Fitting a nanobody to barstar

How does a binder grip a surface where positive, negative and oily side chains lie close together? That is the problem posed by this mostly helical site on barstar, the bacterial inhibitor of barnase. Every structure and binding outcome here is computed, and none is measured.

Target sequence: MRGSLDAFNDILGGGFGTPDNGWVLRWLNSELSRSALGYEATARRLQRLLRTCHPSNRPAIQVRLLRAEREEGATLFDEIVEIIRDHGPDPDQPQDGIRLELL

Starting nanobody: QVQLQESGGGLVQAGGSLRLSCVASGRSISVHNMVWFRQAPGKERKFVAAIELGSPDYAESVKGRFTISRDNAKNTVHLQMNSLKPEDTAVYYCHSDQVLTDSSYWGKGTQVTVSS

Backbone model:
């Protein structure tokens, strides 16, 4: 357990030891993920949402789908990055945040 | 969870201007699709304007008169409405969505009334 966890921690973190200023999340091969979670994947998810969403939400989702089809706006990758960064270091409590590194 | 609160509505004469604000609380909306809709009495909610990353989009009926903008530092979206017409009279709703989480949020609306 300890040996496997230490190796896992080296892969995911900045090495052995406690983080100096909070947790670091390192996203390996992030450019491959960016491509896989690009506008095509975003459009496919939006098309699914149009079939399943409450009717009152259809106009907003349709606008977003049209933008994704024009390769405009945020992708799924962008949303994931922003969600992680929303949990980033707080100036008042820097050791409680998560720093994101795209590798 | 995101909570949306619209403000800035009111009574204005035709040709006037109003600036609507939609303040989000709870989470950042920087990558959310932010949309203004409006609903006249007895009608369905209709698209007005949207902003996300990149260029904004507008309904044809408001192009050149309305401008949507985003202030991510204040987690706020604005709708500047110029050259208002009586047909712009409606309750204006702010909507926020995020595709990854299938999340969709509506504000409670703000009344805009344009008198001739």
């Amino acid at each position: 357990m300890r040996g496997s966890l230490d190796a896992f921690n080296d892969i995911l973190g900045g090495g052995f030891g406690t983080p100096d200023n909070g947790w670091v999340l390192r996203w390996l091969n992030s450019e491959l993920s960016r491509s896989a979670l690009g506008y095509e994947a975003t459009a496919r998810r939006l098309q699914r949402l149009l079939r399943t969403c409450h009717p009152s939400n259809r106009p907003a989702i349709q606008v977003r789908l049209l933008r994704a089809e024009r390769e405009e706006g945020a992708t799924l990758f962008d949303e994931i990055v922003e969600i992680i960064r929303d949990h980033g270091p707080d100036p008042d409590q820097p050791q409680d945040g998560i720093r994101l590194e795209l590798l | 969870q995101v909570q949306l609160q619209e403000s800035g509505g009111g009574l204005v004469q035709a040709g006037g201007s109003l600036r609507l604000s939609c303040v989000a609380s709870g989470r950042s909306i920087s990558v959310h699709n932010m949309v203004w809709f409006r609903q006249a009495p007895g009608k369905e909610r209709k698209f007005v304007a949207a902003i996300e990353l990149g260029s904004p989009d507008y309904a044809e009926s408001v192009k050149g008169r309305f401008t949507i903008s985003r202030d991510n530092a204040k987690n706020t979206v604005h709708l500047q409405m110029n050259s208002l017409k009586p047909e712009d009279t409606a309750v204006y709703y702010c909507h926020s969505d995020q595709v990854l989480t299938d999340s969709s949020y509506w504000g409670k609306g703000t009344q805009v009334t344009v008198s001739s």

Numbering runs sequentially along each chain, not by an antibody scheme. Mutations are always in the binder, and each variant is built on and compared with the incumbent, the best design so far.

1. Problem: Val99 in CDR3 packs against target Arg45, Leu46, Arg64 and Leu76, while its backbone hydrogen-bonds to Arg45 and Glu79. What is Val99Ala likely to do to binding? Solution: Likely enhance it, and this variant becomes the incumbent. Alanine keeps the backbone bonds and packs only on target Leu46, which suggests that valine crowds this spot.

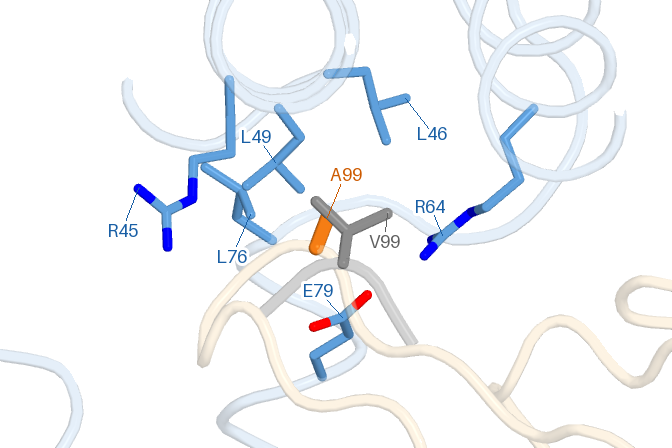
Val99Ala near target Arg45, Leu46, Arg64 and Glu79, with the old side chain gray, the new one orange and target residues blue. The close-ups each come from a single predicted structure, whose polar contacts are dashed; the text follows the consensus of the predictions, so the two can differ.

2. Problem: Gly54 in CDR2 has no steady target contact. What would you expect Gly54Ser to do to binding strength, if anything? Solution: Probably nothing, so the incumbent stays. Serine finds no lasting partner either.

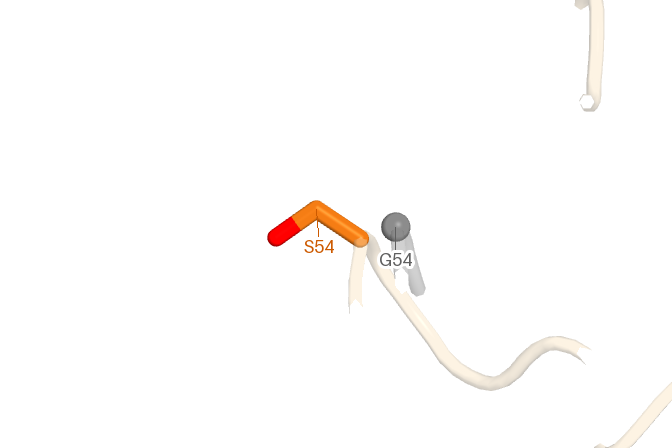
Gly54Ser, with no target residue close enough to draw.

3. Problem: Ile51 in CDR2 only grazes target Arg67. How does Ile51Arg compare with the incumbent? Solution: It probably underperforms. Arginine makes no steady contact, and binder Asn33 loses its hydrogen bond to target Arg67, so the harm may be indirect.

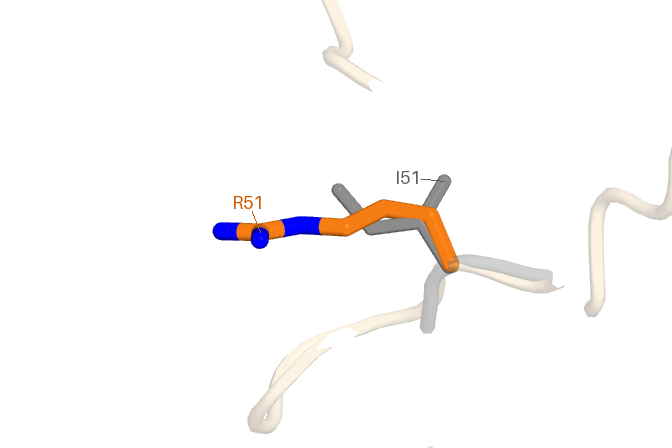
Ile51Arg, with the old binder laid onto the new pose and no target residue near enough to draw.

4. Problem: Ser104 in CDR3 brushes target Asn57. Would you expect Ser104Ala to loosen the binder's hold? Solution: No, the predicted hold tightens, and the mutation is kept. Alanine's contact is just as faint. New links from binder His95 to target Asn57 and binder Asp57 to target Arg70 may help, but others vanish, leaving the cause unclear.

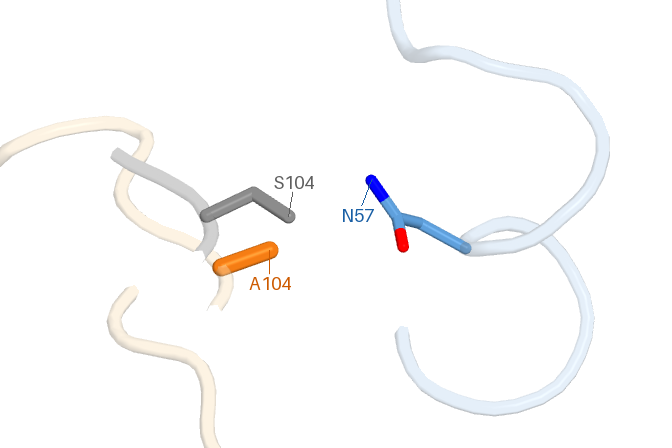
Ser104Ala beside target Asn57.

5. Problem: Ser55 in CDR2 rests against target Arg67. Is Ser55Glu an upgrade for binding? Solution: No, it is a predicted downgrade. Despite its opposite charge, glutamate hardly reaches that arginine and forms no salt bridge. A small residue may simply fit better.

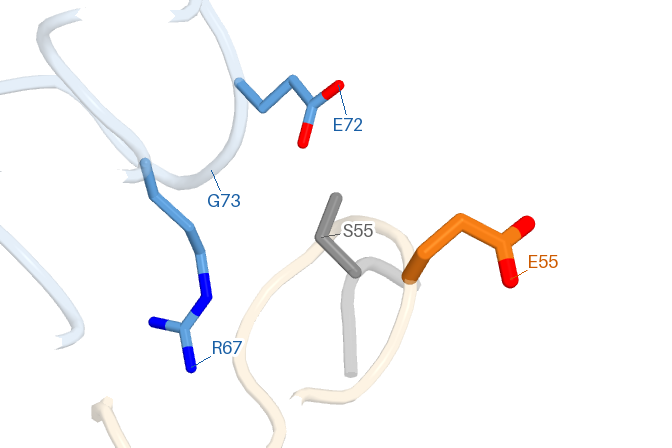
Ser55Glu near target Arg67, Glu72 and Gly73.

6. Problem: Leu100 in CDR3 packs on target Leu76, Glu79 and Ile80, with backbone hydrogen bonds to Arg45 and Glu79. What is Leu100Tyr likely to do to binding? Solution: Likely diminish it greatly. No reliable bound structure emerges, perhaps because the aromatic ring is too bulky to let the backbone settle.

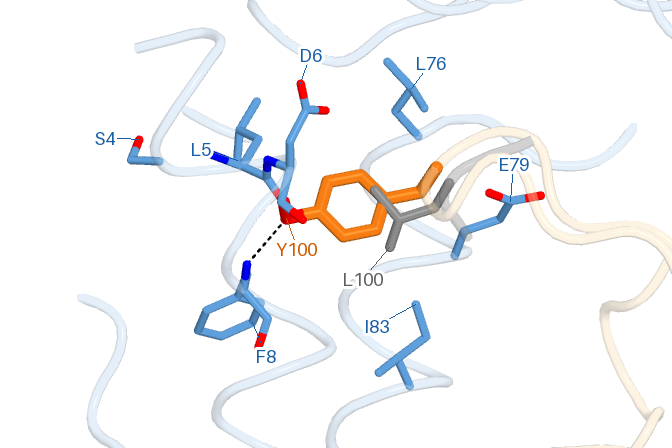
Leu100Tyr near target Phe8, Leu76, Glu79 and Ile83.

7. Problem: Ser30 in CDR1 hydrogen-bonds to target Glu82. What effect, if any, would you expect from Ser30Arg? Solution: Probably none, and serine stays. Arginine forms a salt bridge with target Glu82 but also approaches target Arg85, so attraction and repulsion may cancel.

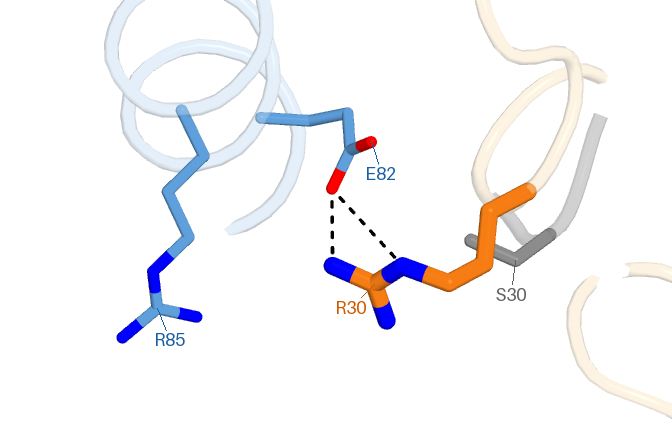
Ser30Arg near target Glu82 and Arg85.

8. Problem: Val31 in CDR1 lies against target Glu79 and Glu82. How does Val31Arg measure up to the incumbent? Solution: It probably falls far short, and its placement on the target becomes uncertain. The charge looks suitable, but there may be no room for so long a side chain.

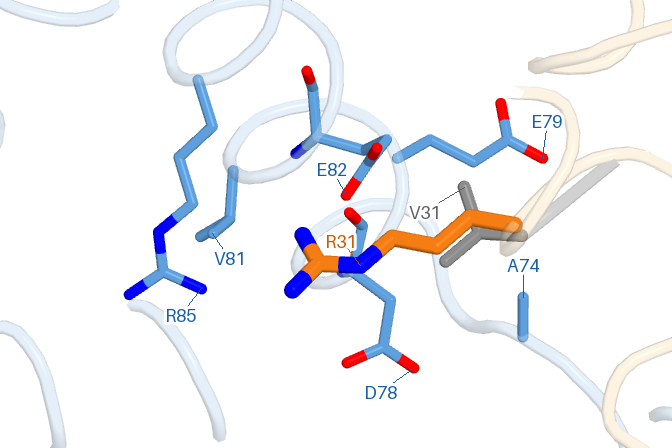
Val31Arg laid onto the earlier design's pose, near target Asp78, Glu79, Glu82 and Arg85.

9. Problem: Ala99 touches target Leu46 and bonds through its backbone to Arg45 and Glu79. Would you expect Ala99Gly to loosen the hold? Solution: Yes, the predicted hold loosens sharply, with no dependable pose. Removing the methyl group may both sacrifice packing and leave the loop too flexible.

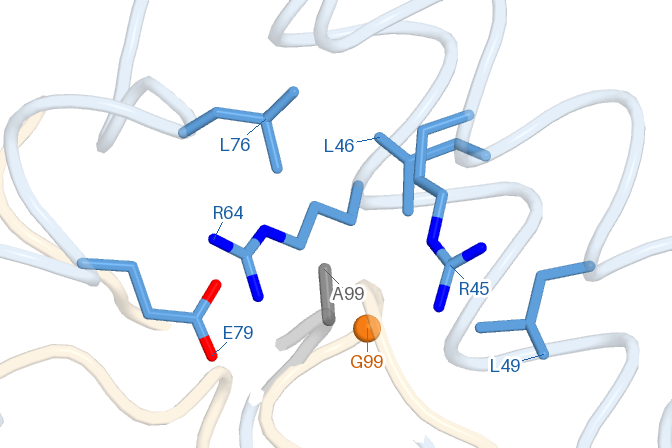
Ala99Gly near target Arg45, Leu46, Leu76 and Glu79.

10. Problem: Binder Asp57 in CDR2 packs on target Val63 and forms salt bridges with Arg67 and Arg70. Is Asp57Leu an upgrade? Solution: No, it is a large predicted downgrade. Leucine only skims target Val63 and Arg67, and both bridges disappear. A bulky, oily group seems ill suited to this charged edge.

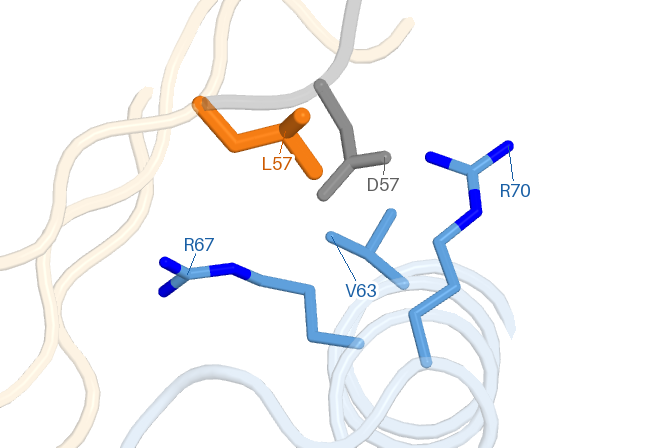
Asp57Leu near target Val63, Arg67 and Arg70.

11. Problem: Asn33 in CDR1 packs on target Arg64 and hydrogen-bonds to Arg67 and the backbone of Ala60. What is Asn33Asp likely to do to binding? Solution: Likely diminish it severely. Aspartate makes only faint contact with target Gly73 and Ala74, and binder Glu52 loses its salt bridge to target Arg64. Losing the amide's hydrogen-bond donor while adding charge may unsettle this network.

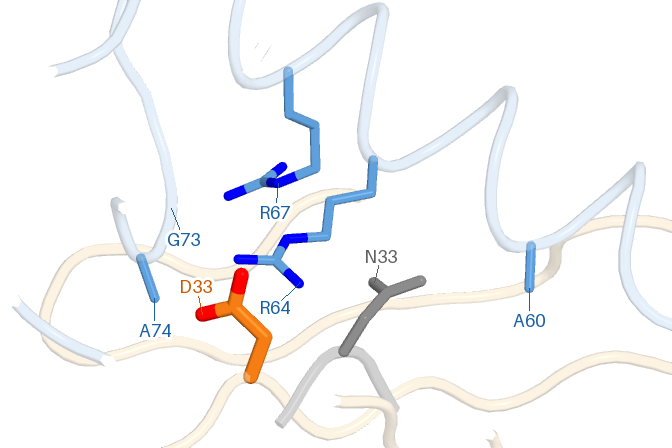
Asn33Asp near target Ala60, Arg64, Arg67, Gly73 and Ala74.

12. Problem: In CDR3, Gln98 packs on target Glu79, Leu100 sits against Leu76, Glu79 and Ile80, and Thr101 grazes Arg45 and Ile83. What would you expect Gln98Asp, Leu100Tyr and Thr101Glu together to do to binding? Solution: Probably weaken it greatly, as no convincing complex forms. Leu100Tyr alone has the same effect, so the two acids cannot be judged separately.

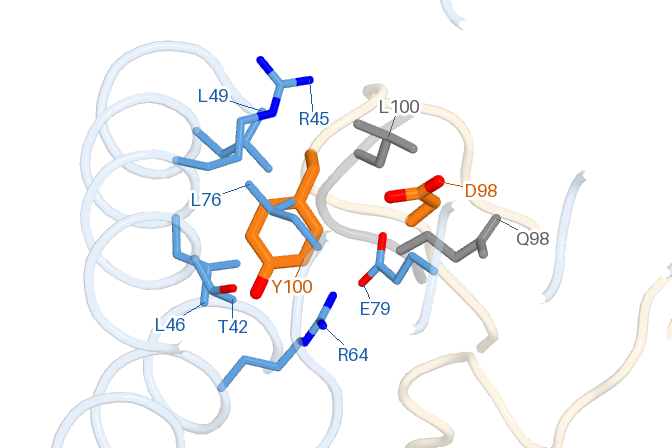
Leu100Tyr and Gln98Asp laid onto the earlier design's pose, near target Arg45, Leu46, Leu76 and Glu79.

13. Problem: Glu52 in CDR2 forms salt bridges with target Arg64 and Arg67 and hydrogen-bonds to the backbone of Ala74, though it lies near the like-charged Glu79. How does Glu52Tyr compare with the incumbent? Solution: It probably underperforms by a wide margin. Tyrosine hydrogen-bonds to target Arg64 and Glu79, but neutral bonds appear to be a poor substitute for the paired charges.

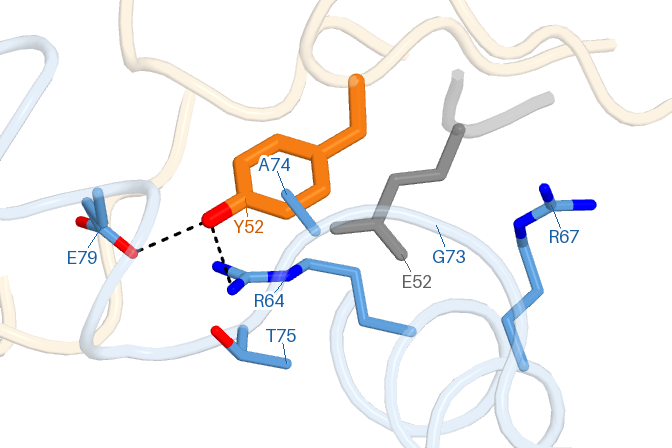
Glu52Tyr near target Arg64, Arg67, Ala74 and Glu79.

14. Problem: Ser55 leans on target Arg67. Would you expect Ser55His to loosen the hold? Solution: Yes, it is predicted to loosen. Histidine packs on target Glu72 instead. As with glutamate, the larger side chain seems unable to keep serine's contact.

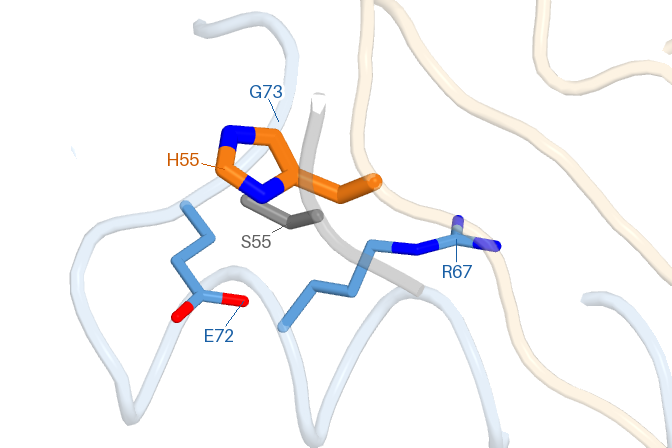
Ser55His near target Arg67, Glu72 and Gly73.

15. Problem: Ala99 packs on target Leu46, with its backbone bonded to Arg45 and Glu79. Is Ala99Glu an upgrade? Solution: No, it is a steep predicted downgrade with no trustworthy pose. Glutamate would presumably force both bulk and charge into a tight space near the target's leucines and Glu79.

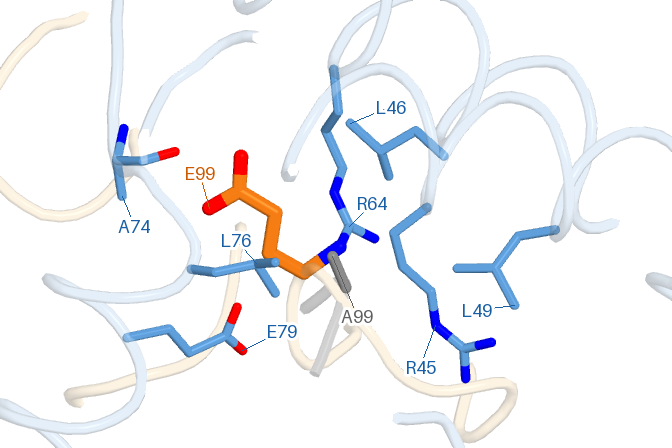
Ala99Glu near target Arg45, Leu46, Arg64, Leu76 and Glu79.

16. Problem: Ala99 still has target Leu46 as its packing partner, in a binder that now carries Ala104. What is Ala99Val likely to do to binding? Solution: Likely diminish it greatly. Valine regains its wider packing, but binder Ser28 and Asn33 lose hydrogen bonds to the target. Extra bulk here may shift the whole nanobody.

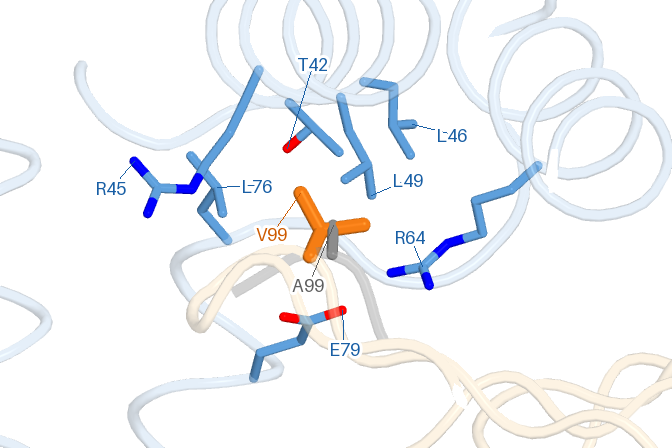
Ala99Val near target Arg45, Leu46, Arg64, Leu76 and Glu79.

17. Problem: Val31 packs on target Glu79 and Glu82, binder Asp57 bridges to target Arg67 and Arg70, and Leu100 lies on target Leu76, Glu79 and Ile80. What would you expect from Val31Ser, Asp57Ser and Leu100Val together? Solution: Probably stronger binding, and all three are carried forward. Ser31 hydrogen-bonds to target Asp86, Ser57 packs on target Arg67, and Val100 keeps its backbone bonds while trading target Leu76 for Ile83. Smaller side chains may let the loops seat better, although no single mutation can take the credit. The salt bridges at binder position 57 are evidently dispensable in this combination.

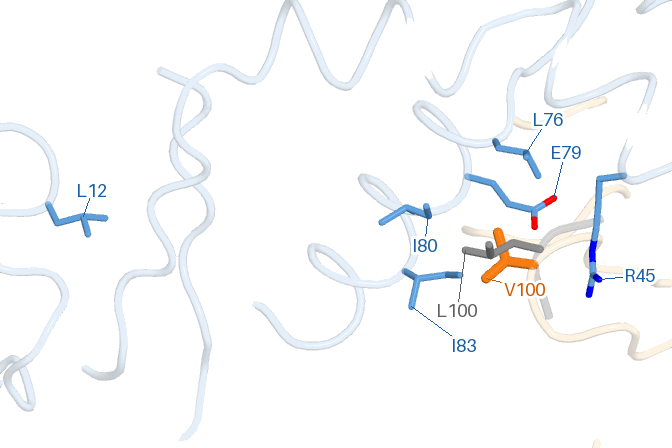
Leu100Val near target Arg45, Leu76, Glu79, Ile80 and Ile83.

18. Problem: Asp102 in CDR3 packs on target Leu49. How does Asp102Gly compare with the incumbent? Solution: It probably matches it, so aspartate remains. Glycine scarcely meets target Arg45 and Leu49, and binder Ser31 loses its bond to target Asp86. Neither lost contact seems essential.

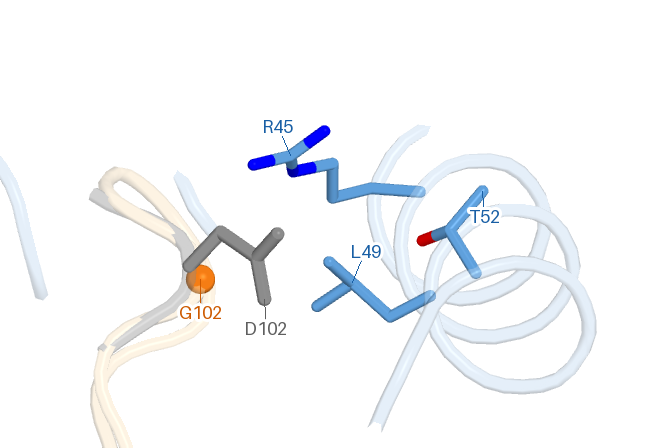
Asp102Gly near target Arg45, Leu49 and Thr52.

19. Problem: Glu52 bridges to target Arg64 and Arg67, Pro56 in CDR2 brushes target Arg67, and Gln98 packs on target Glu79 and Ile83. Would you expect Glu52Met, Pro56Ser and Gln98Arg together to loosen the hold? Solution: Yes, the predicted hold loosens, so the incumbent stays. Met52 packs on target Arg64, Ala74 and Glu79, Ser56 remains marginal, and Arg98 hydrogen-bonds to target Asn9. The lost salt bridges are a plausible cause, as with Glu52Tyr, but the three effects cannot be separated.

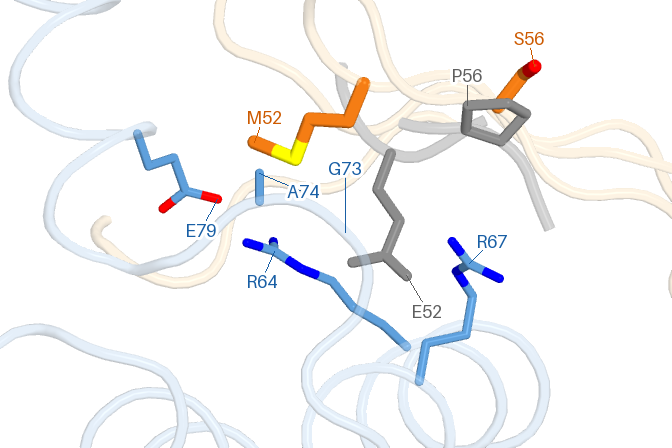
Glu52Met and Pro56Ser near target Arg64, Arg67, Gly73, Ala74 and Glu79.

The best design overall is variant 17, which carries Val31Ser, Asp57Ser, Val99Ala, Leu100Val and Ser104Ala. It has a confidently modelled interface and is predicted to bind far better than the starting nanobody.

Final sequence: QVQLQESGGGLVQAGGSLRLSCVASGRSISSHNMVWFRQAPGKERKFVAAIELGSPSYAESVKGRFTISRDNAKNTVHLQMNSLKPEDTAVYYCHSDQAVTDSAYWGKGTQVTVSS

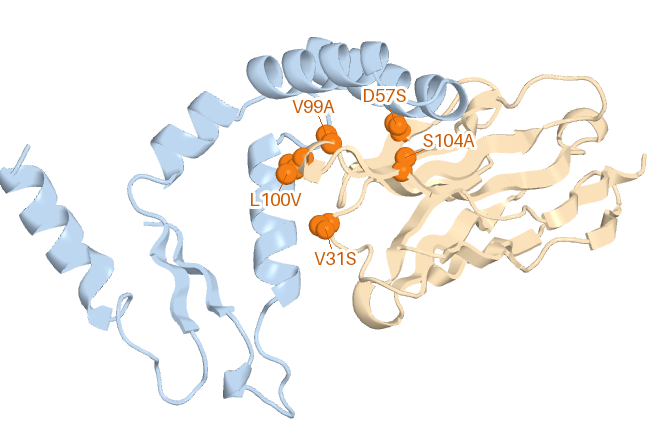
The whole final complex, with the target pale blue, the binder pale orange and side chains that differ from the start shown as orange spheres.

What, then, does barstar want? The predictions favor a CDR3 backbone that hydrogen-bonds to target Arg45 and Glu79, with alanine at binder position 99 and a modest aliphatic residue, valine or leucine, at 100 against target Ile80. They favor binder Glu52 paired with target Arg64 and Arg67, and a neutral Asn33 alongside. Binder Asp97 also pairs with target Arg64, and framework Phe37 and Phe47 cover target Pro59, Ala60 and Val63, though these three binder residues are untested.

Around that core, the predictions favor small side chains: serine at binder position 55, alanine at 104 and, as part of a combination, serines at 31 and 57. Binder positions 30, 54 and 102 tolerate the changes tried. They disfavor glycine, valine or glutamate at 99, tyrosine at 52 or 100, leucine at 57 and larger residues at 55. Nor does added charge pay just because an opposite charge is near: arginine at binder position 31, aspartate at 33 and glutamate at 55 are all predicted to weaken binding.